The target is prophage CP4-57 regulatory protein (AlpA) from Caballeronia arationis.

Target sequence: MSEQIEAKRGPGRPRNIQEPDLPAEAVKPLRVININGIASKIGRSRTTARRLANSDPDFPTSFKLVGNEAWLEEDFDAYLRMKARRAQEAKRAKREGADDAA

Starting antibody Fv, numbered sequentially along each chain: VH: EVKLDETGGGLVQPGRPMKLSCVASGFFFNFHIMNWVRQSPEKGLEWVAQIRTVSLGGETYYSDSVKGRFTISRDDSKSSVYLQMNNLRAEDMGIYYCTSQKNSMFYWGQGTLVTVSA VL: DVVMTQTPLSLPVSLGDQASISCRSSQSLLLKDGINYLHWYLQKPGQSPKLLIYKADERASGVPDRFSGSGSGTDFTLKISRVEAEDLGVYFCSQDYQLPITFGGGTKLEIK

The two are predicted to dock like this:
């Protein structure tokens, strides 16, 4: 019984230690916006922003921060990018349907 | 059209486990906080558990009546939320709804019935 | 926990009547931003609850304007200006000012 046994990685190095172990969310500052910030980013009134939040099922969740309703700006930006992408896909599908009519 | 479809309910003996699933469609699931809410004749509507979005840290919260026995989880790639219920008791009986929350619980499923009986 | 108290428990009406339902919370639901975290739901027979009014006075999309919410802090009211048959069911108030989310005991709106 000549070997023993160290068929497993030692403590403190169970994996490639060079692998980044960052909680990227904790390192990068989170940015928040309120309903006025949402209105500003879409170029519309506060009332229009509130109606959008009500009517659009895709609208991201709010949370409370220091006694105020807030959203993560990255969530709202992702929402805007998703809406732009869907609009682009809808335009493409419409062109392809028109081409088929020929 | 927003749709939340709960499954996994049924008859279970006291002390046994059960897992509920809820599949969402018609909205961007990743942006919504998800809840489970149950309803019984004795207690009415009772919030059970919440899971925050991944962007908010994915934190989970439980009512005191289920803490330590129930686990809520989500899988954004499947637009799904789950409720693992361990050590079920008679008082856990009721209709379980999953809800999708943006600034209130805007969307509710039709519910799945959990019956706890010997 | 925030206790939510609804009155009345049962509200018999004739079609076309005005109806008024009260909800009182054991602590203020008003945040510094002026938002009341109080919501109203209707559960029709055999259905799940559906959102009617959120943040005390905002109608959810598709809710008729005969429904209105008012109040602030601890005292809230839901009014239906002219009750229609489709309005019958159980009305719940709920708060998500803090966890746990809590609900009132419900008010059953029914025909006299």
């Amino acid at each position: 019984m000549s070997e023993q046994i160290e068929a497993k990685r030692g403590p403190g190095r169970p994996r490639n230690i060079q692998e980044p172990d960052l909680p990227a969310e904790a390192v990068k500052p989170l940015r928040v916006i309120n309903i006025n910030g949402i209105a500003s980013k879409i170029g519309r009134s506060r009332t229009t922003a509130r109606r959008l939040a009500n009517s659009d099922p895709d609208f991201p969740t709010s949370f409370k921060l220091v006694g105020n309703e807030a959203w993560l700006e990255e969530d709202f930006d992702a929402y805007l990018r998703m809406k732009a992408r869907r609009a682009q896909e809808a335009k493409r599908a419409k062109r392809e349907g028109a081409d088929d009519a020929a | 059209e927003v749709k939340l479809d709960e499954t996994g309910g049924g008859l279970v003996q006291p002390g046994r486990p059960m897992k509920l699933s809820c599949v969402a469609s018609g909205f961007f699931f990743n942006f919504h906080i998800m809840n489970w809410v149950r309803q019984s004749p004795e207690k009415g509507l009772e919030w059970v558990a919440q899971i925050r979005t991944v962007s908010l840290g994915g934190e989970t919260y439980y009512s005191d009546s289920v803490k330590g026995r129930f686990t809520i989880s989500r899988d954004d790639s499947k637009s799904s939320v789950y409720l693992q219920m361990n050590n079920l008791r008679a008082e856990d009986m009721g209709i379980y709804y999953c809800t999708s929350q943006k600034n209130s619980m805007f969307y509710w499923g039709q519910g799945t019935l959990v019956t706890v009986s010997a | 926990d925030v206790v939510m108290t609804q009155t009345p428990l049962s509200l018999p009406v004739s079609l076309g009547d005005q109806a008024s339902i009260s909800c009182r919370s054991s602590q203020s639901l008003l945040l510094k931003d002026g938002i009341n975290y109080l919501h109203w739901y209707l559960q029709k027979p055999g259905q799940s609850p559906k959102l009617l009014i959120y943040k005390a006075d905002e109608r959810a999309s598709g809710v008729p304007d005969r429904f209105s919410g008012s109040g602030s802090g601890t005292d809230f009211t839901l009014k239906i200006s002219r009750v229609e048959a489709e309005d019958l069911g159980v009305y719940f108030c709920s708060q998500d000012y803090q966890l746990p989310i809590t609900f009132g005991g419900g008010t059953k709106l029914e025909i006299k």

All structures and changes in binding described here are computed predictions, unconfirmed by measurement.

## Design 1: VH 56 and VL 61

Mutating VH leucine 56 to isoleucine and VL serine 61 to threonine is predicted to impair binding. Isoleucine still rests against target Phe63 and Leu72, but VL 61 loses its backbone hydrogen bond to target Asn54. Either mutation could be responsible, and neither is kept.

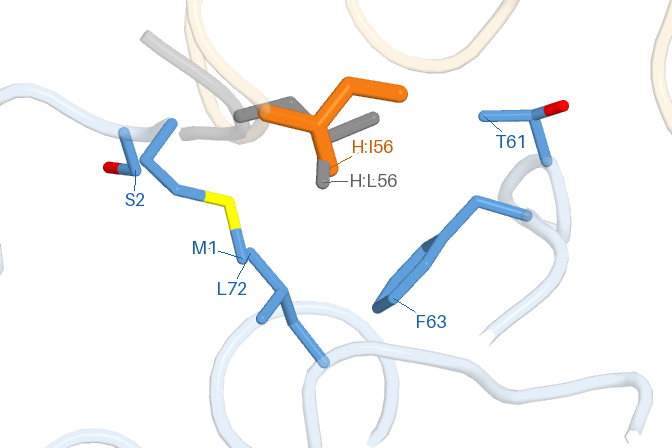
VH leucine 56 to isoleucine beside target Phe63 and Leu72, with the old side chain gray, the new one orange and target residues blue. Throughout, dashed lines are the polar contacts of just the one model drawn; the discussion ignores those that don't recur across predictions.

## Design 2: VH 31

With VH phenylalanine 31 to histidine, the modelled interaction gets much weaker. Phenylalanine lies against target Pro60, Ala78 and Tyr79, a patch that probably suits a polar ring poorly. The variant cannot be placed reliably, so its contacts are unknown.

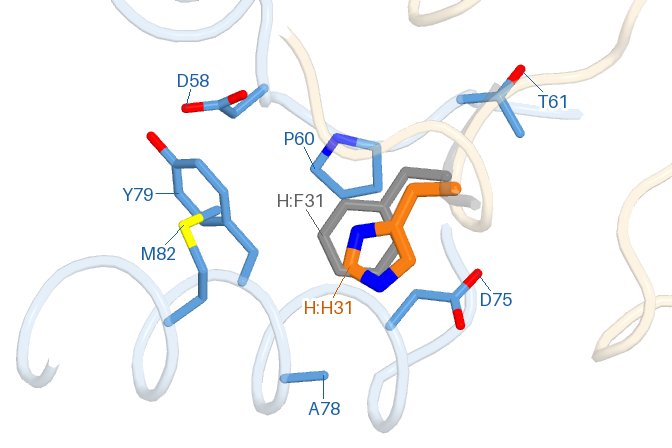
VH phenylalanine 31 to histidine, overlaid on the earlier pose near target Pro60, Ala78 and Tyr79.

## Design 3: VH 102 and VL 31

VH lysine 102 to asparagine, paired with VL leucine 31 to isoleucine, is computed to be favorable. Lysine hydrogen-bonds to the target backbone at Ala53, Asn54 and Asp56, whereas asparagine bonds at Phe59. The antibody shifts, and VH Asn103 and Ser104 take over the bonds to target Ala53 and Asn54. VL Ile31 also adds contact with target Asn68. Either mutation may drive the gain, and both carry forward.

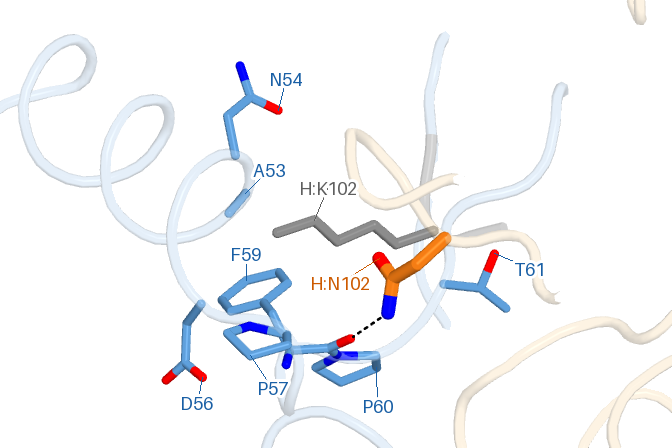
VH lysine 102 to asparagine among target Ala53, Asn54, Asp56 and Phe59.

## Design 4: VH 104

Changing VH serine 104 to glycine is predicted to improve binding. Serine's hydrogen bond to the backbone of target Asn54 disappears, but in the adjusted pose VL Tyr54 bonds there and VH Asn103 meets target Thr61. Glycine may let the loop settle more comfortably. This becomes the best design so far.

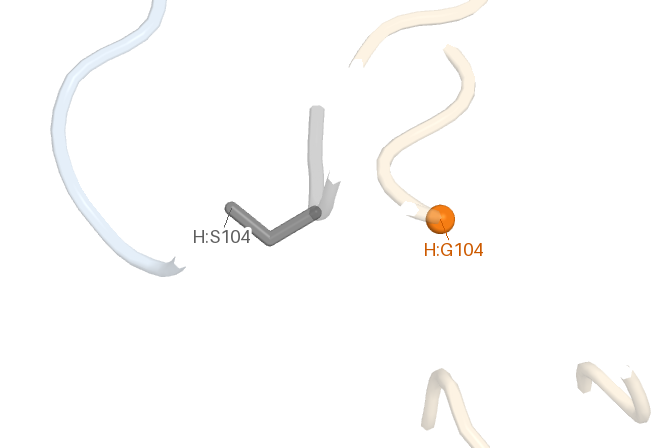
VH serine 104 to glycine, with the earlier antibody overlaid on the new pose.

## Design 5: VL 31

Returning VL isoleucine 31 to leucine weakens the modelled interaction. Both touch target Lys64, Gly67 and Asn68, but here only isoleucine reaches Glu69. Its shape seems to fit this stretch better, and it stays.

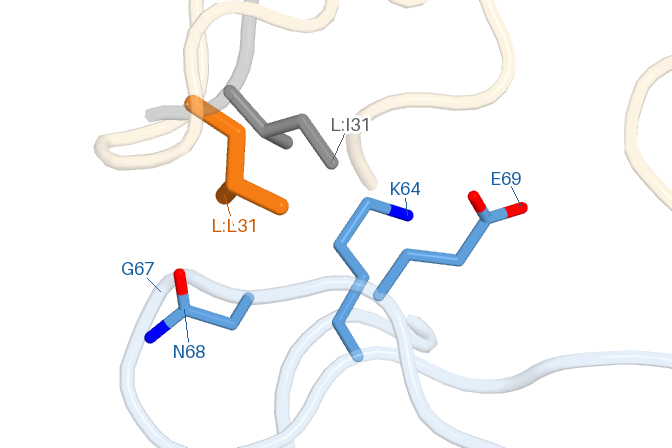
VL isoleucine 31 to leucine beside target Lys64, Gly67, Asn68 and Glu69.

## Design 6: VL 32

VL lysine 32 to asparagine leaves predicted binding about the same. Although the pose moves, both residues make a backbone-to-backbone hydrogen bond with target Gly67, which needs no particular side chain. Lysine is retained.

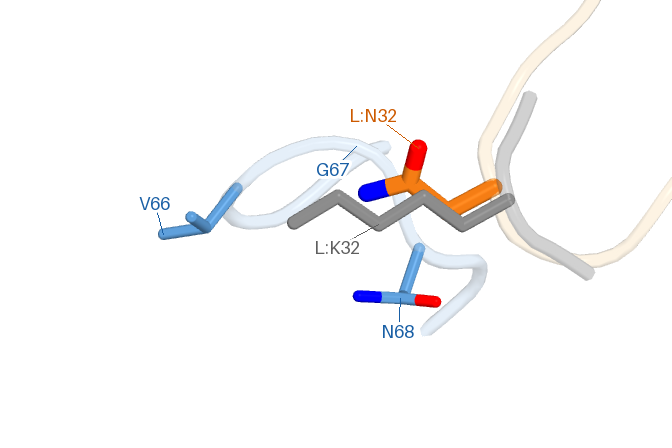
VL lysine 32 to asparagine near target Val66, Gly67 and Asn68.

## Design 7: VH 103, VL 54 and VL 97

Combining VH asparagine 103 to valine, VL tyrosine 54 to serine and VL tyrosine 97 to phenylalanine is far inferior by the score. Valine cannot reproduce asparagine's hydrogen bonds to target Pro60 and Ser62, and the short serine hardly reaches target Asn54. VL 97 keeps its backbone bond to target Lys64, so the other two mutations are likelier causes.

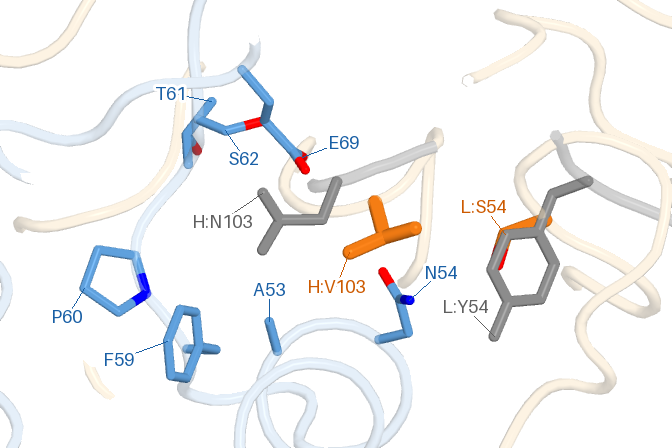
VH asparagine 103 to valine and VL tyrosine 54 to serine around target Asn54, Pro60 and Ser62.

## Design 8: VH 105, VL 32 and VL 33

With VH methionine 105 to serine, VL lysine 32 to asparagine and VL aspartate 33 to glutamate, the modelled interaction gets stronger. VH 105 moves from target Asn54 to Pro57, and in the shifted pose VH Asn102 gains hydrogen bonds to the target backbone at Asp56 and Pro57.

VL Asn32 adds a bond to the backbone of target Gly67, while the longer VL Glu33 leans against target Glu69 despite their like charges. The VL 32 mutation is neutral alone, suggesting that the benefit needs one or both of its partners. All three enter the best design so far.

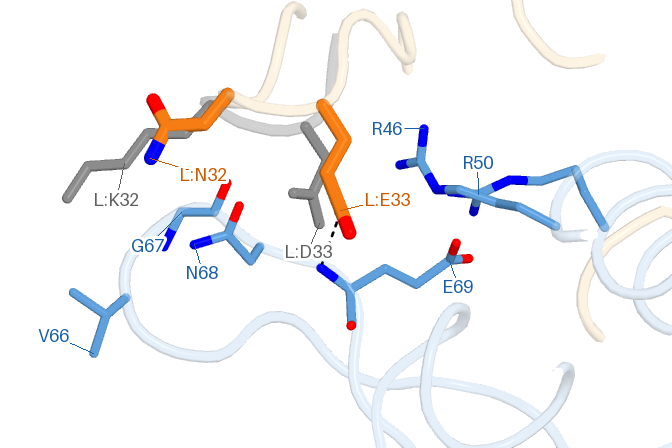
VL aspartate 33 to glutamate and lysine 32 to asparagine beside target Gly67, Asn68 and Glu69.

## Design 9: VL 32

Mutating VL asparagine 32 to glutamate is computed to be roughly neutral. The side-chain bond to target Gly67 goes while the backbone bond survives, again suggesting that the backbone matters more. Asparagine stays.

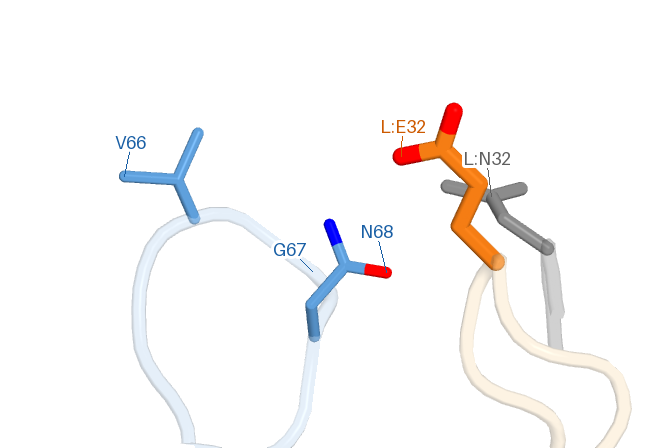
VL asparagine 32 to glutamate next to target Gly67.

## Design 10: VH 31, 105 and 107

In VH, phenylalanine 31 to isoleucine, serine 105 to aspartate and tyrosine 107 to glutamine together make the antibody far less likely to bind, by the model. Isoleucine keeps much of phenylalanine's packing but misses target Phe59, and VH 105 and 107 both let go of target Pro57. Lost packing is a plausible cause, though no single mutation can be blamed.

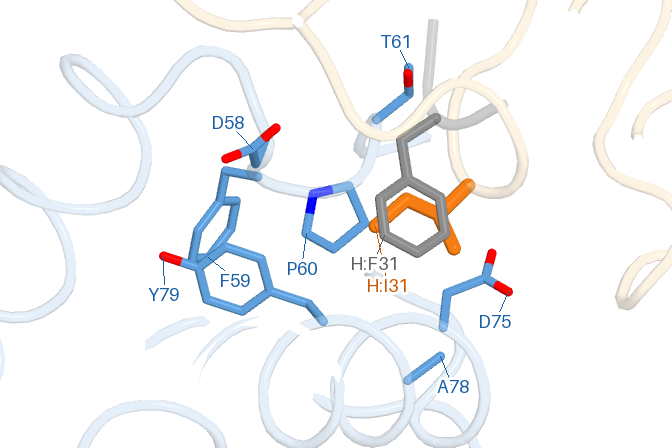
VH phenylalanine 31 to isoleucine among target Phe59, Pro60, Asp75 and Tyr79.

## Design 11: VH 31 and 104

VH phenylalanine 31 to tryptophan with VH glycine 104 to tyrosine is predicted to impair binding severely. Tryptophan trades target Phe59 and Tyr79 for Ala78. Tyrosine meets target Asn54, but neighboring VH Asn103 loses its bond to the backbone of target Pro60. Extra bulk at either site may disturb the fit.

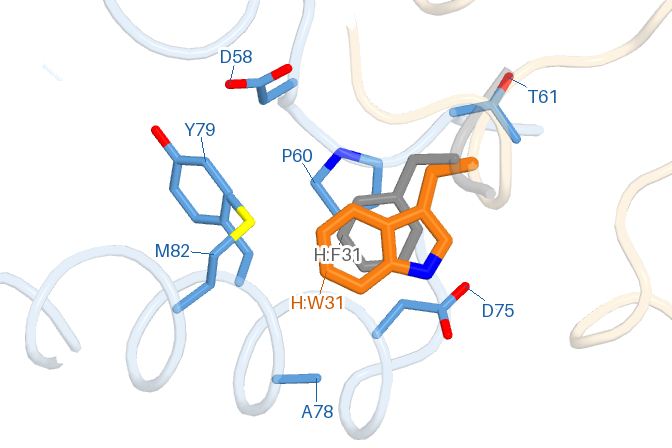
VH phenylalanine 31 to tryptophan near target Pro60, Ala78 and Tyr79.

## Design 12: VH 55, 56 and 102

The VH mutations serine 55 to phenylalanine, leucine 56 to isoleucine and asparagine 102 to leucine are computed to be highly unfavorable. No dependable pose emerges. Nonpolar side chains cannot replace the hydrogen bonds from VH Ser55 to target Asp75 or from VH Asn102 to the target backbone, which may explain the drop.

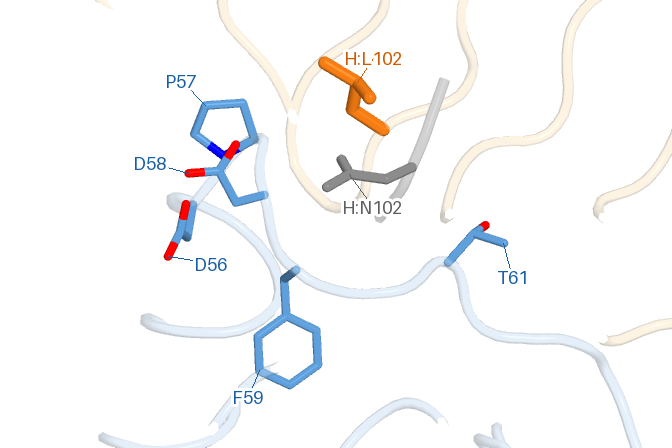
VH asparagine 102 to leucine, overlaid on the earlier pose beside target Asp56, Pro57 and Phe59.

## Design 13: VH 56

VH leucine 56 to phenylalanine is inferior by the score. The ring contacts target Phe63 and Leu72 as leucine does, yet VH Asn102 loses its bonds to target Asp56 and Pro57. A larger residue here may strain the fit elsewhere.

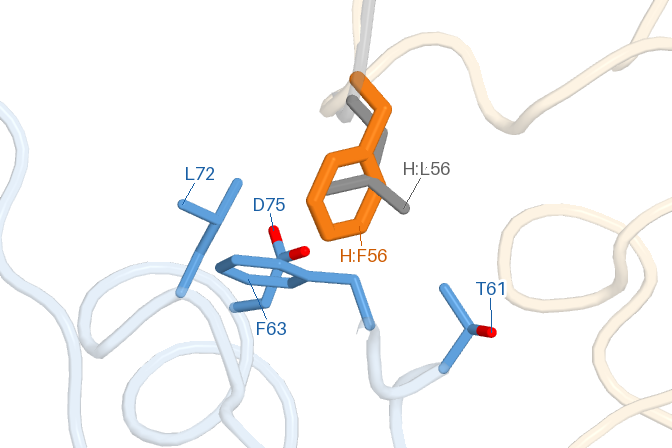
VH leucine 56 to phenylalanine near target Phe63 and Leu72, with the earlier antibody overlaid on the new pose.

## Design 14: VH 105 and VL 33

The modelled interaction weakens with VH serine 105 to arginine and VL glutamate 33 to aspartate. Arginine bonds to the target backbone at Ala53, Asn54 and Asp56, but VH Asn102 loses its bonds to target Asp56 and Pro57, and VH Asn103 its bond to target Ala53. Arginine may be competing with its neighbors. The shorter aspartate also gives up packing against target Glu69.

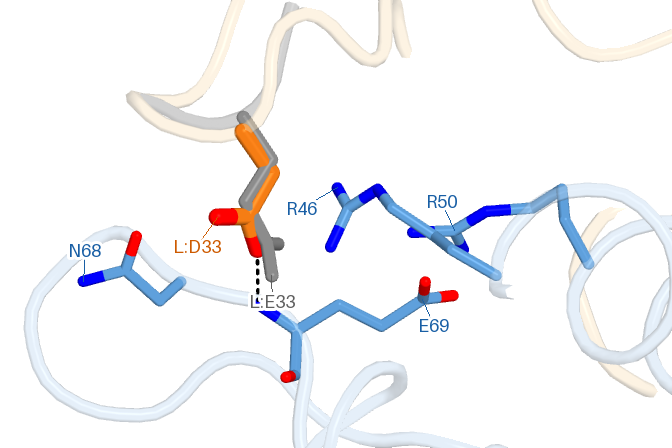
VL glutamate 33 to aspartate near target Arg46, Arg50, Asn68 and Glu69.

## Design 15: VH 28

After VH phenylalanine 28 to lysine, binding is much less likely, by the model. Phenylalanine sits against target Asp58 and Met82, while the variant's placement is too uncertain to interpret. A flexible, charged chain seems a poor substitute for the ring, even beside an acidic residue.

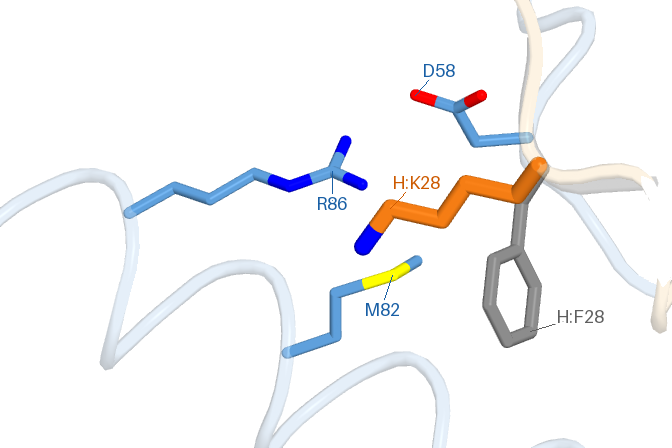
VH phenylalanine 28 to lysine, overlaid on the earlier pose near target Asp58, Met82 and Arg86.

## Design 16: VH 55, VL 32 and VL 97

Together, VH serine 55 to threonine, VL asparagine 32 to leucine and VL tyrosine 97 to histidine are predicted to impair binding. The bonds to target Asp75 and Lys64 persist. Leucine loses the side-chain bond to target Gly67, but so does the neutral glutamate mutation, so the contacts offer no clear explanation.

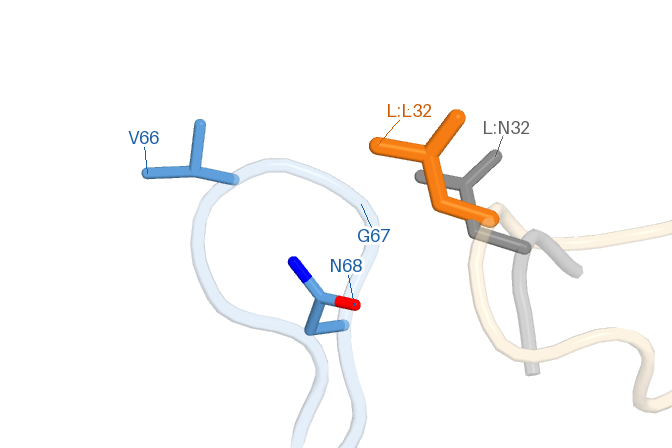
VL asparagine 32 to leucine beside target Val66, Gly67 and Asn68.

## Design 17: VH 28 and VL 55

VH phenylalanine 28 to tyrosine plus VL lysine 55 to isoleucine is computed to be unfavorable. Tyrosine preserves the contacts with target Asp58 and Met82. Isoleucine forfeits a salt bridge to target Glu69 and a hydrogen bond to target Asn54, making it the likelier cause.

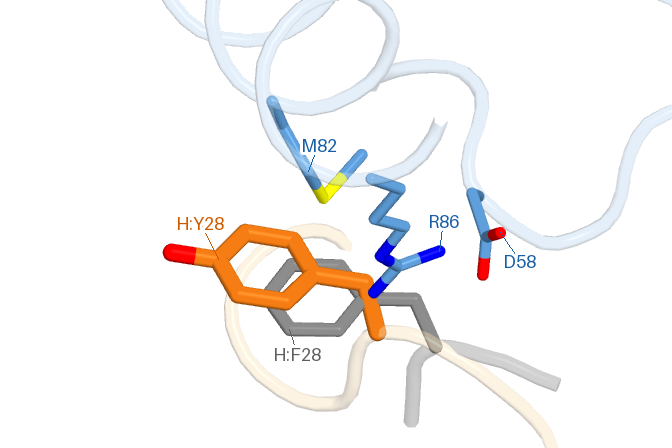
VH phenylalanine 28 to tyrosine near target Asp58, Met82 and Arg86.

## What this target wants

Design 8 is the best overall, with a confidently modelled interface and predicted binding far better than at the start. It carries VH Asn102, Gly104 and Ser105, and VL Ile31, Asn32 and Glu33.

Final sequence: VH: EVKLDETGGGLVQPGRPMKLSCVASGFFFNFHIMNWVRQSPEKGLEWVAQIRTVSLGGETYYSDSVKGRFTISRDDSKSSVYLQMNNLRAEDMGIYYCTSQNNGSFYWGQGTLVTVSA VL: DVVMTQTPLSLPVSLGDQASISCRSSQSLLINEGINYLHWYLQKPGQSPKLLIYKADERASGVPDRFSGSGSGTDFTLKISRVEAEDLGVYFCSQDYQLPITFGGGTKLEIK

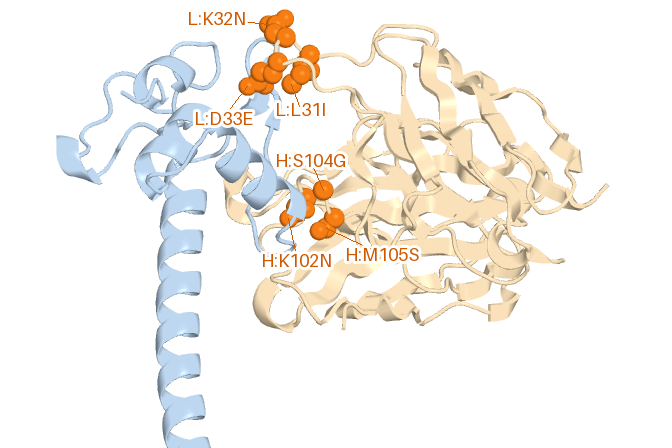
The final complex, with the target pale blue, the antibody pale orange and side chains that differ from the start as orange spheres.

The predictions favor well-fitted nonpolar side chains: VH Phe31 against target Phe59, Pro60 and Tyr79, VH Phe28 against target Asp58 and Met82, VH Leu56 against target Phe63 and Leu72, and VL Ile31 against target Lys64 and Asn68. They also favor short hydrogen-bonding residues, VH Asn102 and Asn103, along the target backbone between Ala53 and Ser62, with small neighbors at VH 104 and 105.

The preferred designs keep VH Tyr107 on target Pro57, VL Tyr54 on target Asn54 and VL Lys55 paired with target Glu69, although none of these is tested alone. VL 32 works mainly through its backbone and accepts lysine, asparagine or glutamate.

The predictions argue against histidine at VH 31, lysine at VH 28 and phenylalanine at VH 56. Less directly, the combined mutations warn against resizing VH 31, putting nonpolar residues at VH 102 or 103, and adding bulk at VH 104 or 105.